# Designing a minibinder for Caulobacter CheW

The target is the chemotaxis protein CheW from Caulobacter.

Target sequence: MSARDYVTLRVGGHLFGLDALVVHDVFYPRNITPVPLAPPEIIGVLNLRGRIVTAVCARARLAMKPRDPAARPAKAVGLELGGDHYGLVVDEVESVVKLDPVDLIPPPDNLPVRWAEIIPGVFRLPEGLLVVLDASKLITGGAGHYGAAA

Starting binder sequence: SDYLRMGVRKYSDDLKELLREVAEEYGGEYDEEKEEVILNEEALKELIKRLKELIEEYLKEEDEFYYVEAWLAYVVLEEVISAYRRIRRRR

Folding the sequences together gives this model.
Amino acid sequence: MSARDYVTLRVGGHLFGLDALVVHDVFYPRNITPVPLAPPEIIGVLNLRGRIVTAVCARARLAMKPRDPAARPAKAVGLELGGDHYGLVVDEVESVVKLDPVDLIPPPDNLPVRWAEIIPGVFRLPEGLLVVLDASKLITGGAGHYGAAA
Amino acid sequence: SDYLRMGVRKYSDDLKELLREVAEEYGGEYDEEKEEVILNEEALKELIKRLKELIEEYLKEEDEFYYVEAWLAYVVLEEVISAYRRIRRRR
Repeated sequence: MSARDYVTLRVGGHLFGLDALVVHDVFYPRNITPVPLAPPEIIGVLNLRGRIVTAVCARARLAMKPRDPAARPAKAVGLELGGDHYGLVVDEVESVVKLDPVDLIPPPDNLPVRWAEIIPGVFRLPEGLLVVLDASKLITGGAGHYGAAA
Repeated sequence: SDYLRMGVRKYSDDLKELLREVAEEYGGEYDEEKEEVILNEEALKELIKRLKELIEEYLKEEDEFYYVEAWLAYVVLEEVISAYRRIRRRR
């Protein structure tokens, strides 16, 4: 398997990577219309150049605390999954790196299955770690209510 | 050489802070502009200790995301141990 490009992004103080082949756009998510009765991780819908895009909160999907309201404006990564358009809302979008999947460090056996599905592995980089996200599993998988009350 | 120089820009905020603390307390350096840390043998030894402690703390947490945090800290710990051993062998 040859090297792949990963879009790097920040969520909750961690550096994550998404396969660049599934990323169609990077934009500021504005004019989001809330969707009544949607799960908490669904921020709402927005119109991006004539398309309806569902805005999904990466922090909520990763069971992290909400963004500090005083932080820089969030960014979104445009994804197309199963014919539907999504905007994964993240803290920052940084760069693109080329890495060989053979070097991916898989999760340990004791990592809960839902996390191992969302995070198939980690790359060691000269300047740190890149935590790989499976876009499909992140958007569609799991409970999505990790911090919700019973 | 008798130290490890490494960039830290792509580490988590928690790990960056740990690296800064160890570098500053144990005779290393942390360069904010370059986002680099310099760790001597003593700093690396202390970092190994603190990473083990951090992993133990993460594994006690109820939130399952801390299992991910523990995994990431363990990946760093392996790298630091390797660097510590290399520096000791070259002295």

All structures and binding effects described here come from computation, not experiment.

## The N-terminal loop and the target's prolines

Round 1. In the binder's N-terminal loop, Arg9 forms a salt bridge with the target's Glu127, while its backbone hydrogen-bonds to target Arg10 and Glu127. Binder Leu15 and Glu32 make no lasting contact. Do R9K, L15I and E32P together help or hurt?

Result: They help predicted binding, and all are kept. Lys9 retains the backbone bonds without the salt bridge, and binder Val75 now meets target Leu129. The bridge seems dispensable, but no single substitution can take the credit.

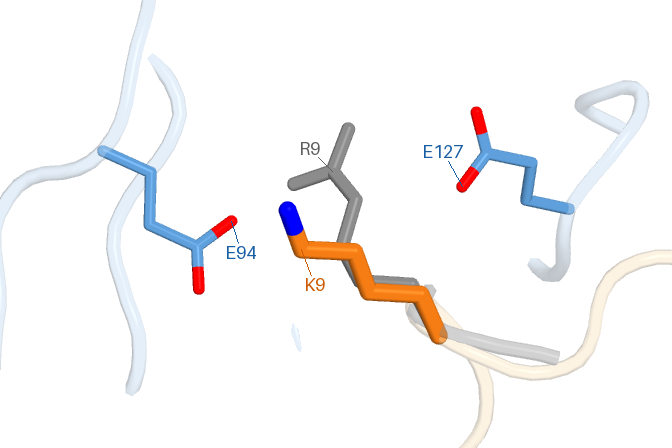
R9K near target Glu94 and Glu127, with the old side chain gray, the new one orange and target residues blue. These views use one predicted model apiece and draw its polar contacts as dashes; only those that persist from model to model count as bonds in the text.

Round 2. Binder Val8 grazes target Glu127. Lys10 lies against target Leu15, Leu125 and Glu127, pairing backbones with Glu127 and Leu129. Trp71, in binder helix 3, covers a hydrophobic target patch including Pro106, Pro107 and Pro108. Could V8P, K10R and W71Y boost affinity?

Result: No, they are predicted to reduce it sharply and are dropped. Tyr71 gains hydrogen bonds to the target backbone but loses Pro108, and binder positions 9 and 10 lose their backbone bonds. Either the loosened loop or the smaller ring could be responsible.

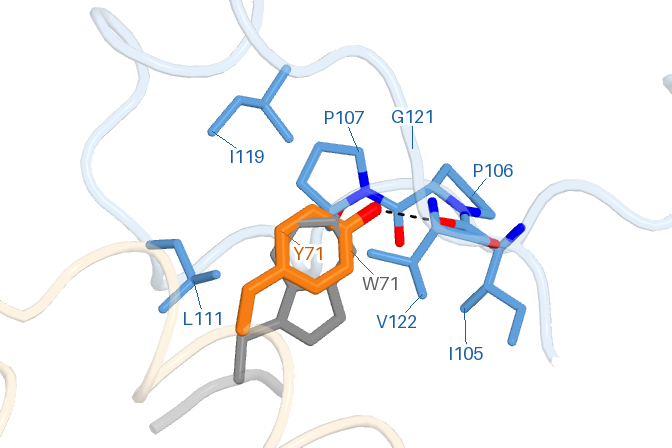
W71Y among target Ile105, Pro106, Pro107, Leu111 and Val122.

Round 3. Binder Tyr67 rests on target Pro112, and Val8 only brushes target Glu127. Is the variant with V8I and Y67P a poorer binder than the best design so far?

Result: No, it is predicted to be a better binder, and both substitutions stay. Ile8 remains marginal, while Pro67 touches target Pro112 and Trp115. Binder Phe65 adds target Phe16, Leu62 and Ile119, although Glu64 loses its salt bridge to target Arg114. Proline often suits the start of a helix and may settle helix 3, but its effect is not separated from that of V8I.

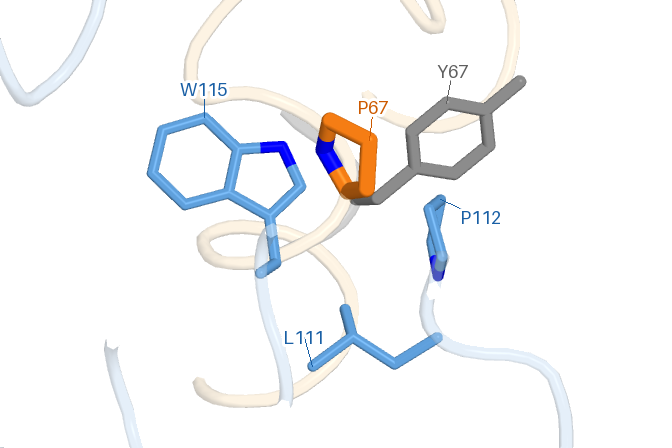
Y67P beside target Leu111, Pro112 and Trp115.

## Charged side chains around the interface

Round 4. Glu62, in a binder loop before helix 3, makes only glancing contact with target Arg114. How would you characterise the effect of E62L on binding?

Result: Unfavourable, as predicted binding suffers greatly, and Glu62 stays. The variant cannot be placed reliably on the target. So faint a contact does not explain the loss, though longer-range charge attraction may matter.

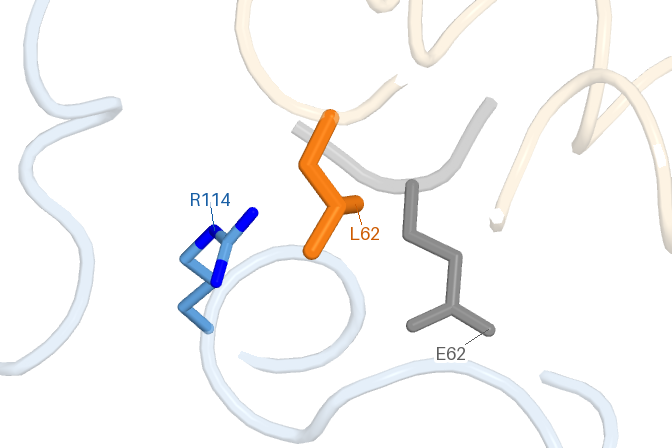
E62L near target Arg114.

Round 5. Binder Lys10 nestles against target Leu15, Leu125, Glu127 and Gly128, while Glu79 in helix 3 forms a salt bridge with target Arg124. What do K10F and E79I do to the strength of the complex?

Result: They greatly weaken the modelled complex and are discarded. The binder shifts, with Ile79 against Arg124. Phe10 loses Leu125, Gly128 and the backbone bond to target Leu129, and binder Asp13 loses its bond to target Gly13. A rigid ring may fit poorly where the slender lysine lay.

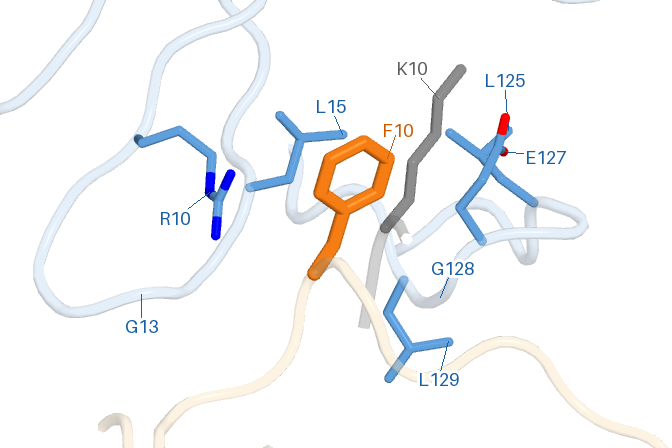
K10F amid target Arg10, Leu15, Leu125, Glu127 and Leu129.

Round 6. Does E79I alone, which removes the binder's salt bridge from Glu79 to target Arg124, help or hurt?

Result: Neither, as predicted binding is about level, so Glu79 remains. Ile79 leans on Arg124, perhaps offsetting both the lost bridge and a lost backbone bond from binder Val75. This points to K10F as the main problem in round 5.

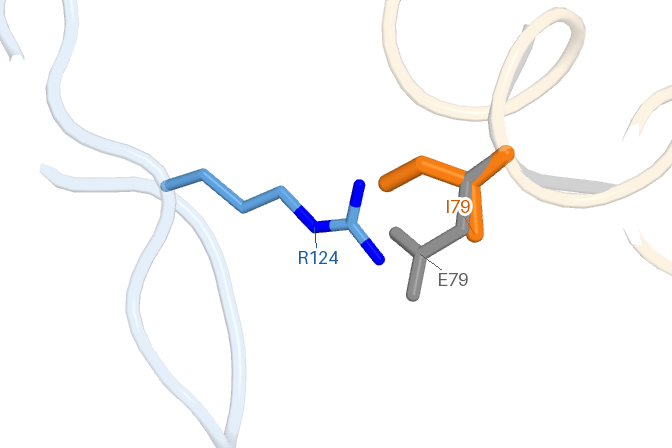
E79I next to target Arg124.

Round 7. Binder Lys10 pairs backbones with target Glu127 and Leu129. Binder Phe65 sits among target His14, Phe16, Leu62, Met64, Trp115 and Ile119. Could K10R with F65S boost affinity?

Result: No, predicted binding falls steeply, and the pair is rejected. No dependable bound arrangement emerges. Serine probably leaves a hydrophobic pocket unfilled, but K10R also featured in the loss in round 2.

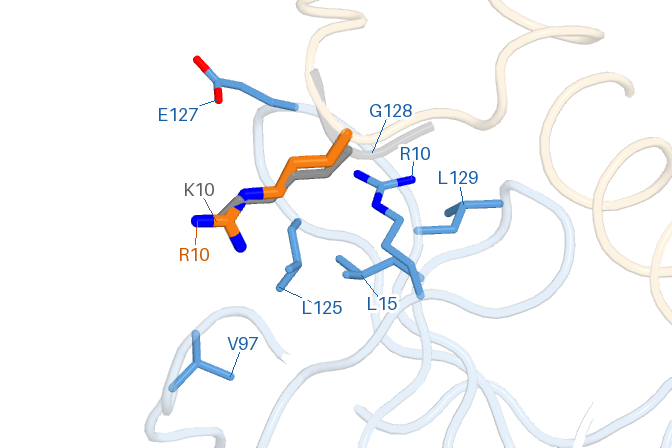
K10R with target Leu15, Leu125, Glu127 and Leu129.

## The scaffold and the face of helix 3

Round 8. Ile38 lies in a binder strand with no persistent target contact. Is the I38T variant a poorer binder than the best design so far?

Result: No, it is predicted to be roughly equivalent, and it is not adopted. Thr38 also stays clear of the target, and its similarly branched side chain probably suits the strand.

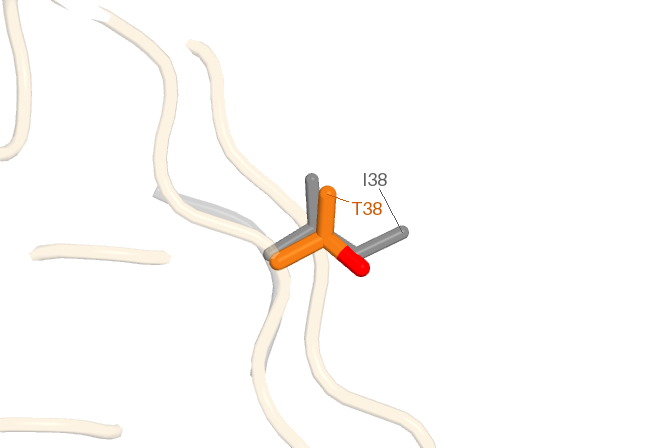
I38T, with no target residue near enough to draw.

Round 9. Binder Lys9 bonds through its backbone to target Arg10 and Glu127, Glu62 skims target Arg114, and Leu72 presses on target Val122, Leu129 and Val131. How would you characterise the effect of K9Y, E62M and L72V?

Result: Unfavourable, with far worse predicted binding and no trustworthy placement, so none is kept. Valine may be too short for the hydrophobic patch, though replacing Glu62 was already costly on its own.

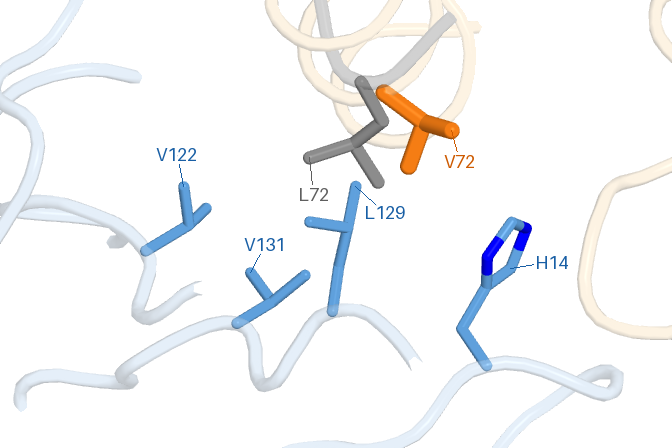
L72V facing target His14, Val122, Leu129 and Val131.

Round 10. The backbone of binder Glu64 hydrogen-bonds to target Trp115, and Phe65 fills the pocket lined by target His14, Met64 and Trp115. What do E64L and F65M do to the strength of the complex?

Result: They are predicted to weaken it severely and are set aside. Without a reliable bound structure, the cause is uncertain. Flexible methionine may be a poor stand-in for a flat ring, or the lost negative charge may matter.

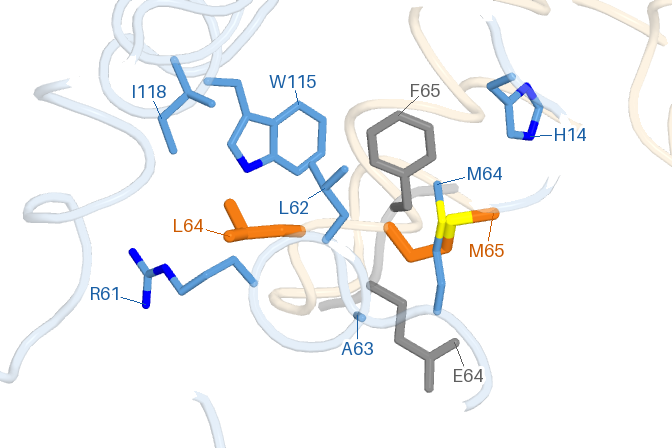
F65M and E64L near target His14, Leu62, Met64 and Trp115.

## Backbone pairing and the surface around target His14

Round 11. Binder Lys10 stretches across target Leu15 and Leu125 while bonding to the backbone of Glu127 and Leu129. Does K10L help or hurt?

Result: It hurts predicted binding, so lysine stays. Leu10 keeps Leu15 and Glu127 but loses target Leu125, Gly128 and the bond to Leu129. Arginine and phenylalanine also lost Leu125 and that bond, suggesting that lysine's slim, unbranched chain lets the backbones pair.

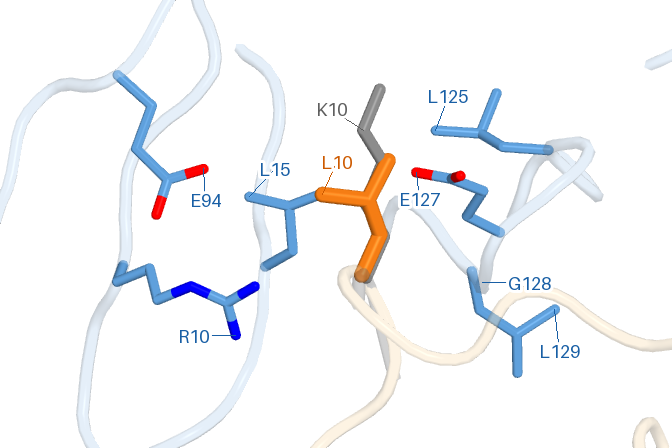
K10L beside target Leu15, Leu125, Glu127 and Leu129.

Round 12. Binder Tyr11 lies along target Glu127, Gly128 and Leu129. Pro67 touches target Pro112 and Trp115, and Glu69 hydrogen-bonds to target His14. Could Y11V, P67V and E69N boost affinity?

Result: No, they are expected to reduce it greatly, and none carries forward. The binder finds no convincing position. Shorter side chains at 11 and 69 may miss their partners, but the effects cannot be separated.

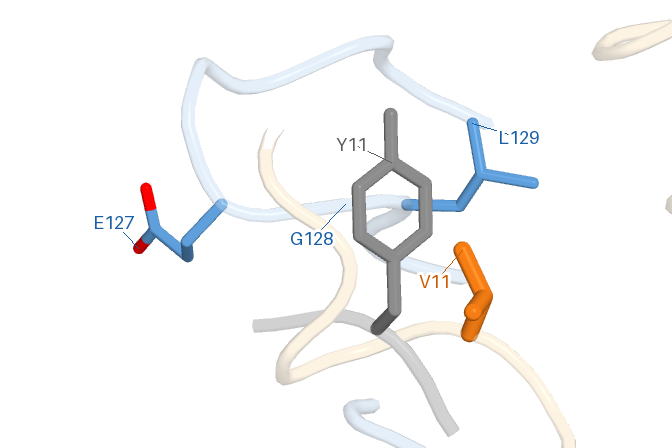
Y11V alongside target Glu127, Gly128 and Leu129.

Round 13. Binder Tyr11 also shares a backbone bond with target Glu127, and Phe65 reaches target Phe16, Leu62 and Ile119 in its pocket. Is the variant with Y11L and F65Y a poorer binder than the best design so far?

Result: Yes, it is predicted to be much poorer and is dropped. Leu11 loses Glu127, and Tyr65 keeps only target His14, Met64 and Trp115. Binder Ser12 and Asp13 also let go of target His14 and Gly13. The pocket may resist a hydroxyl, or the loop may need Tyr11's ring.

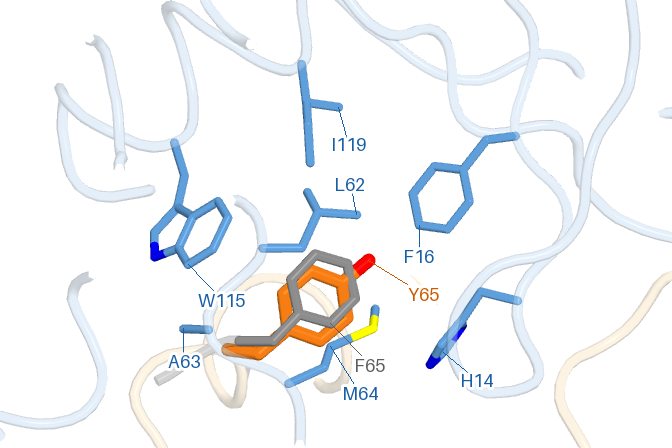
F65Y among target His14, Phe16, Leu62, Met64, Trp115 and Ile119.

Round 14. Binder Lys10 pairs with target Glu127 and Leu129, Asp13 pairs with target Gly13, and Glu62 just reaches target Arg114. How would you characterise the effect of K10E, D13L and E62L?

Result: Unfavourable, as computed binding suffers heavily, and the set is rejected. No credible complex emerges. E62L alone could account for this, and Glu10 may add repulsion from target Glu127.

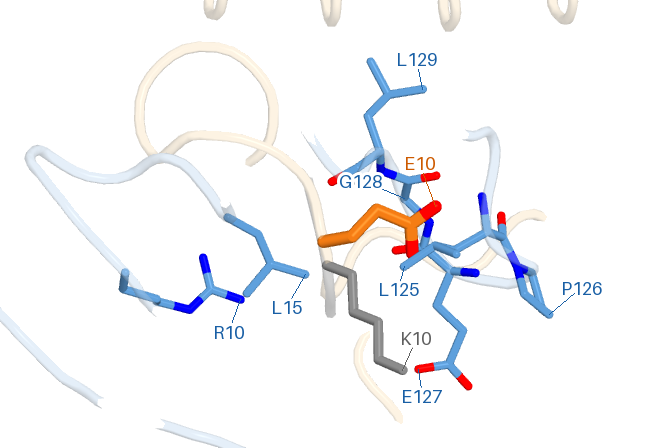
K10E, laid onto the earlier design's pose, near target Arg10, Leu15, Leu125 and Glu127.

Round 15. Binder Asp13 touches and backbone-bonds to target Gly13, while Leu72 fits against target Val122, Leu129 and Val131. What do D13S and L72Y do to the strength of the complex?

Result: They are predicted to weaken it drastically, leaving its geometry uncertain, and neither is kept. Tyrosine may crowd a site that valine underfills, although neither substitution at 72 is tested alone.

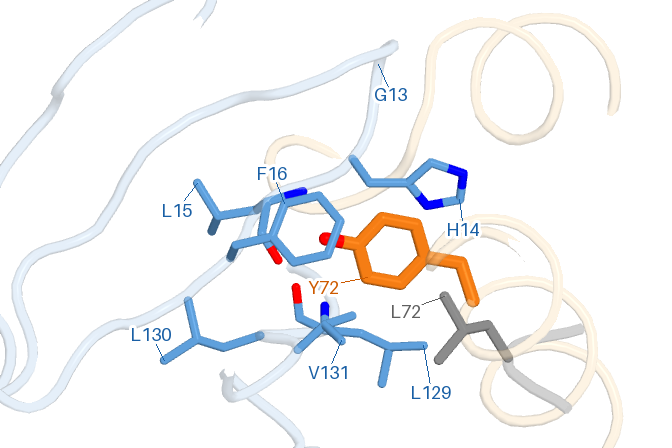
L72Y, overlaid on the earlier design's pose, near target His14, Phe16, Leu129 and Val131.

Round 16. Tyr66 sits between Phe65 and Pro67 in binder helix 3 but has no stable contact with the target. Does Y66A help or hurt?

Result: It helps predicted binding and is kept. Ala66 makes no lasting contact either, while binder Lys10, Phe65 and Pro67 lose touch with target Gly128, Ile119 and Trp115, respectively. The contacts do not explain the gain, though alanine's preference for helices might.

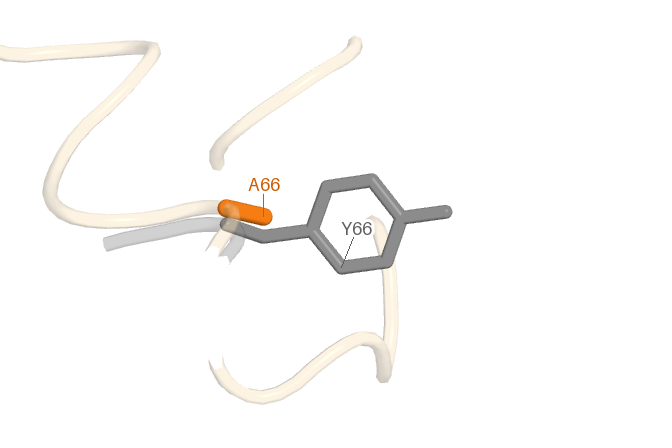
Y66A, with no target residue close enough to show.

## The interface as a whole

The best design overall comes from round 16 and carries V8I, R9K, L15I, E32P, Y66A and Y67P. It is predicted to bind far better than the starting design, with a confidently modelled interface.

Final binder sequence: SDYLRMGIKKYSDDIKELLREVAEEYGGEYDPEKEEVILNEEALKELIKRLKELIEEYLKEEDEFAPVEAWLAYVVLEEVISAYRRIRRRR

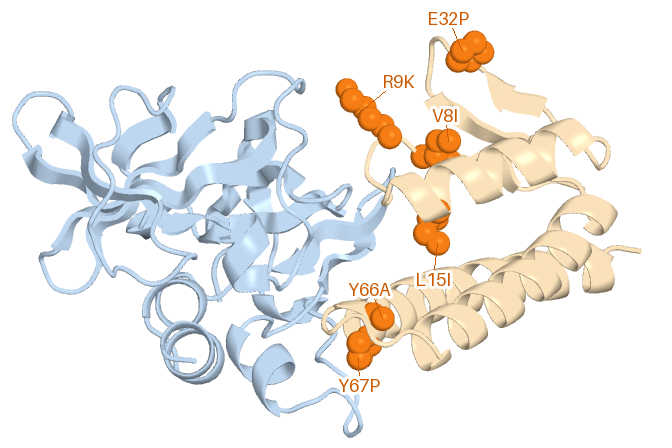
The final complex, with the target pale blue, the binder pale orange and side chains that differ from the start as orange spheres.

The predictions favour a binder loop that pairs its backbone with target Glu127, Leu129 and Gly13, using a slender lysine at 10 and probably an aromatic ring at 11. On helix 3, they favour Phe65 beside target Trp115, the broad ring of Trp71 over the target's prolines, and a medium-sized leucine at 72, though the evidence for these comes from combined substitutions. Alanine suits position 66, and proline appears to suit 67. Binder Glu69 hydrogen-bonds to target His14, while Glu78 and Glu79 pair with target Arg124, although 79 tolerates isoleucine.

The predictions argue against leucine at binder position 10 or in place of Glu62, however slight that glutamate's contact looks. More tentatively, they discourage resizing the hydrophobic side chains at 65, 71 and 72 or making them more polar.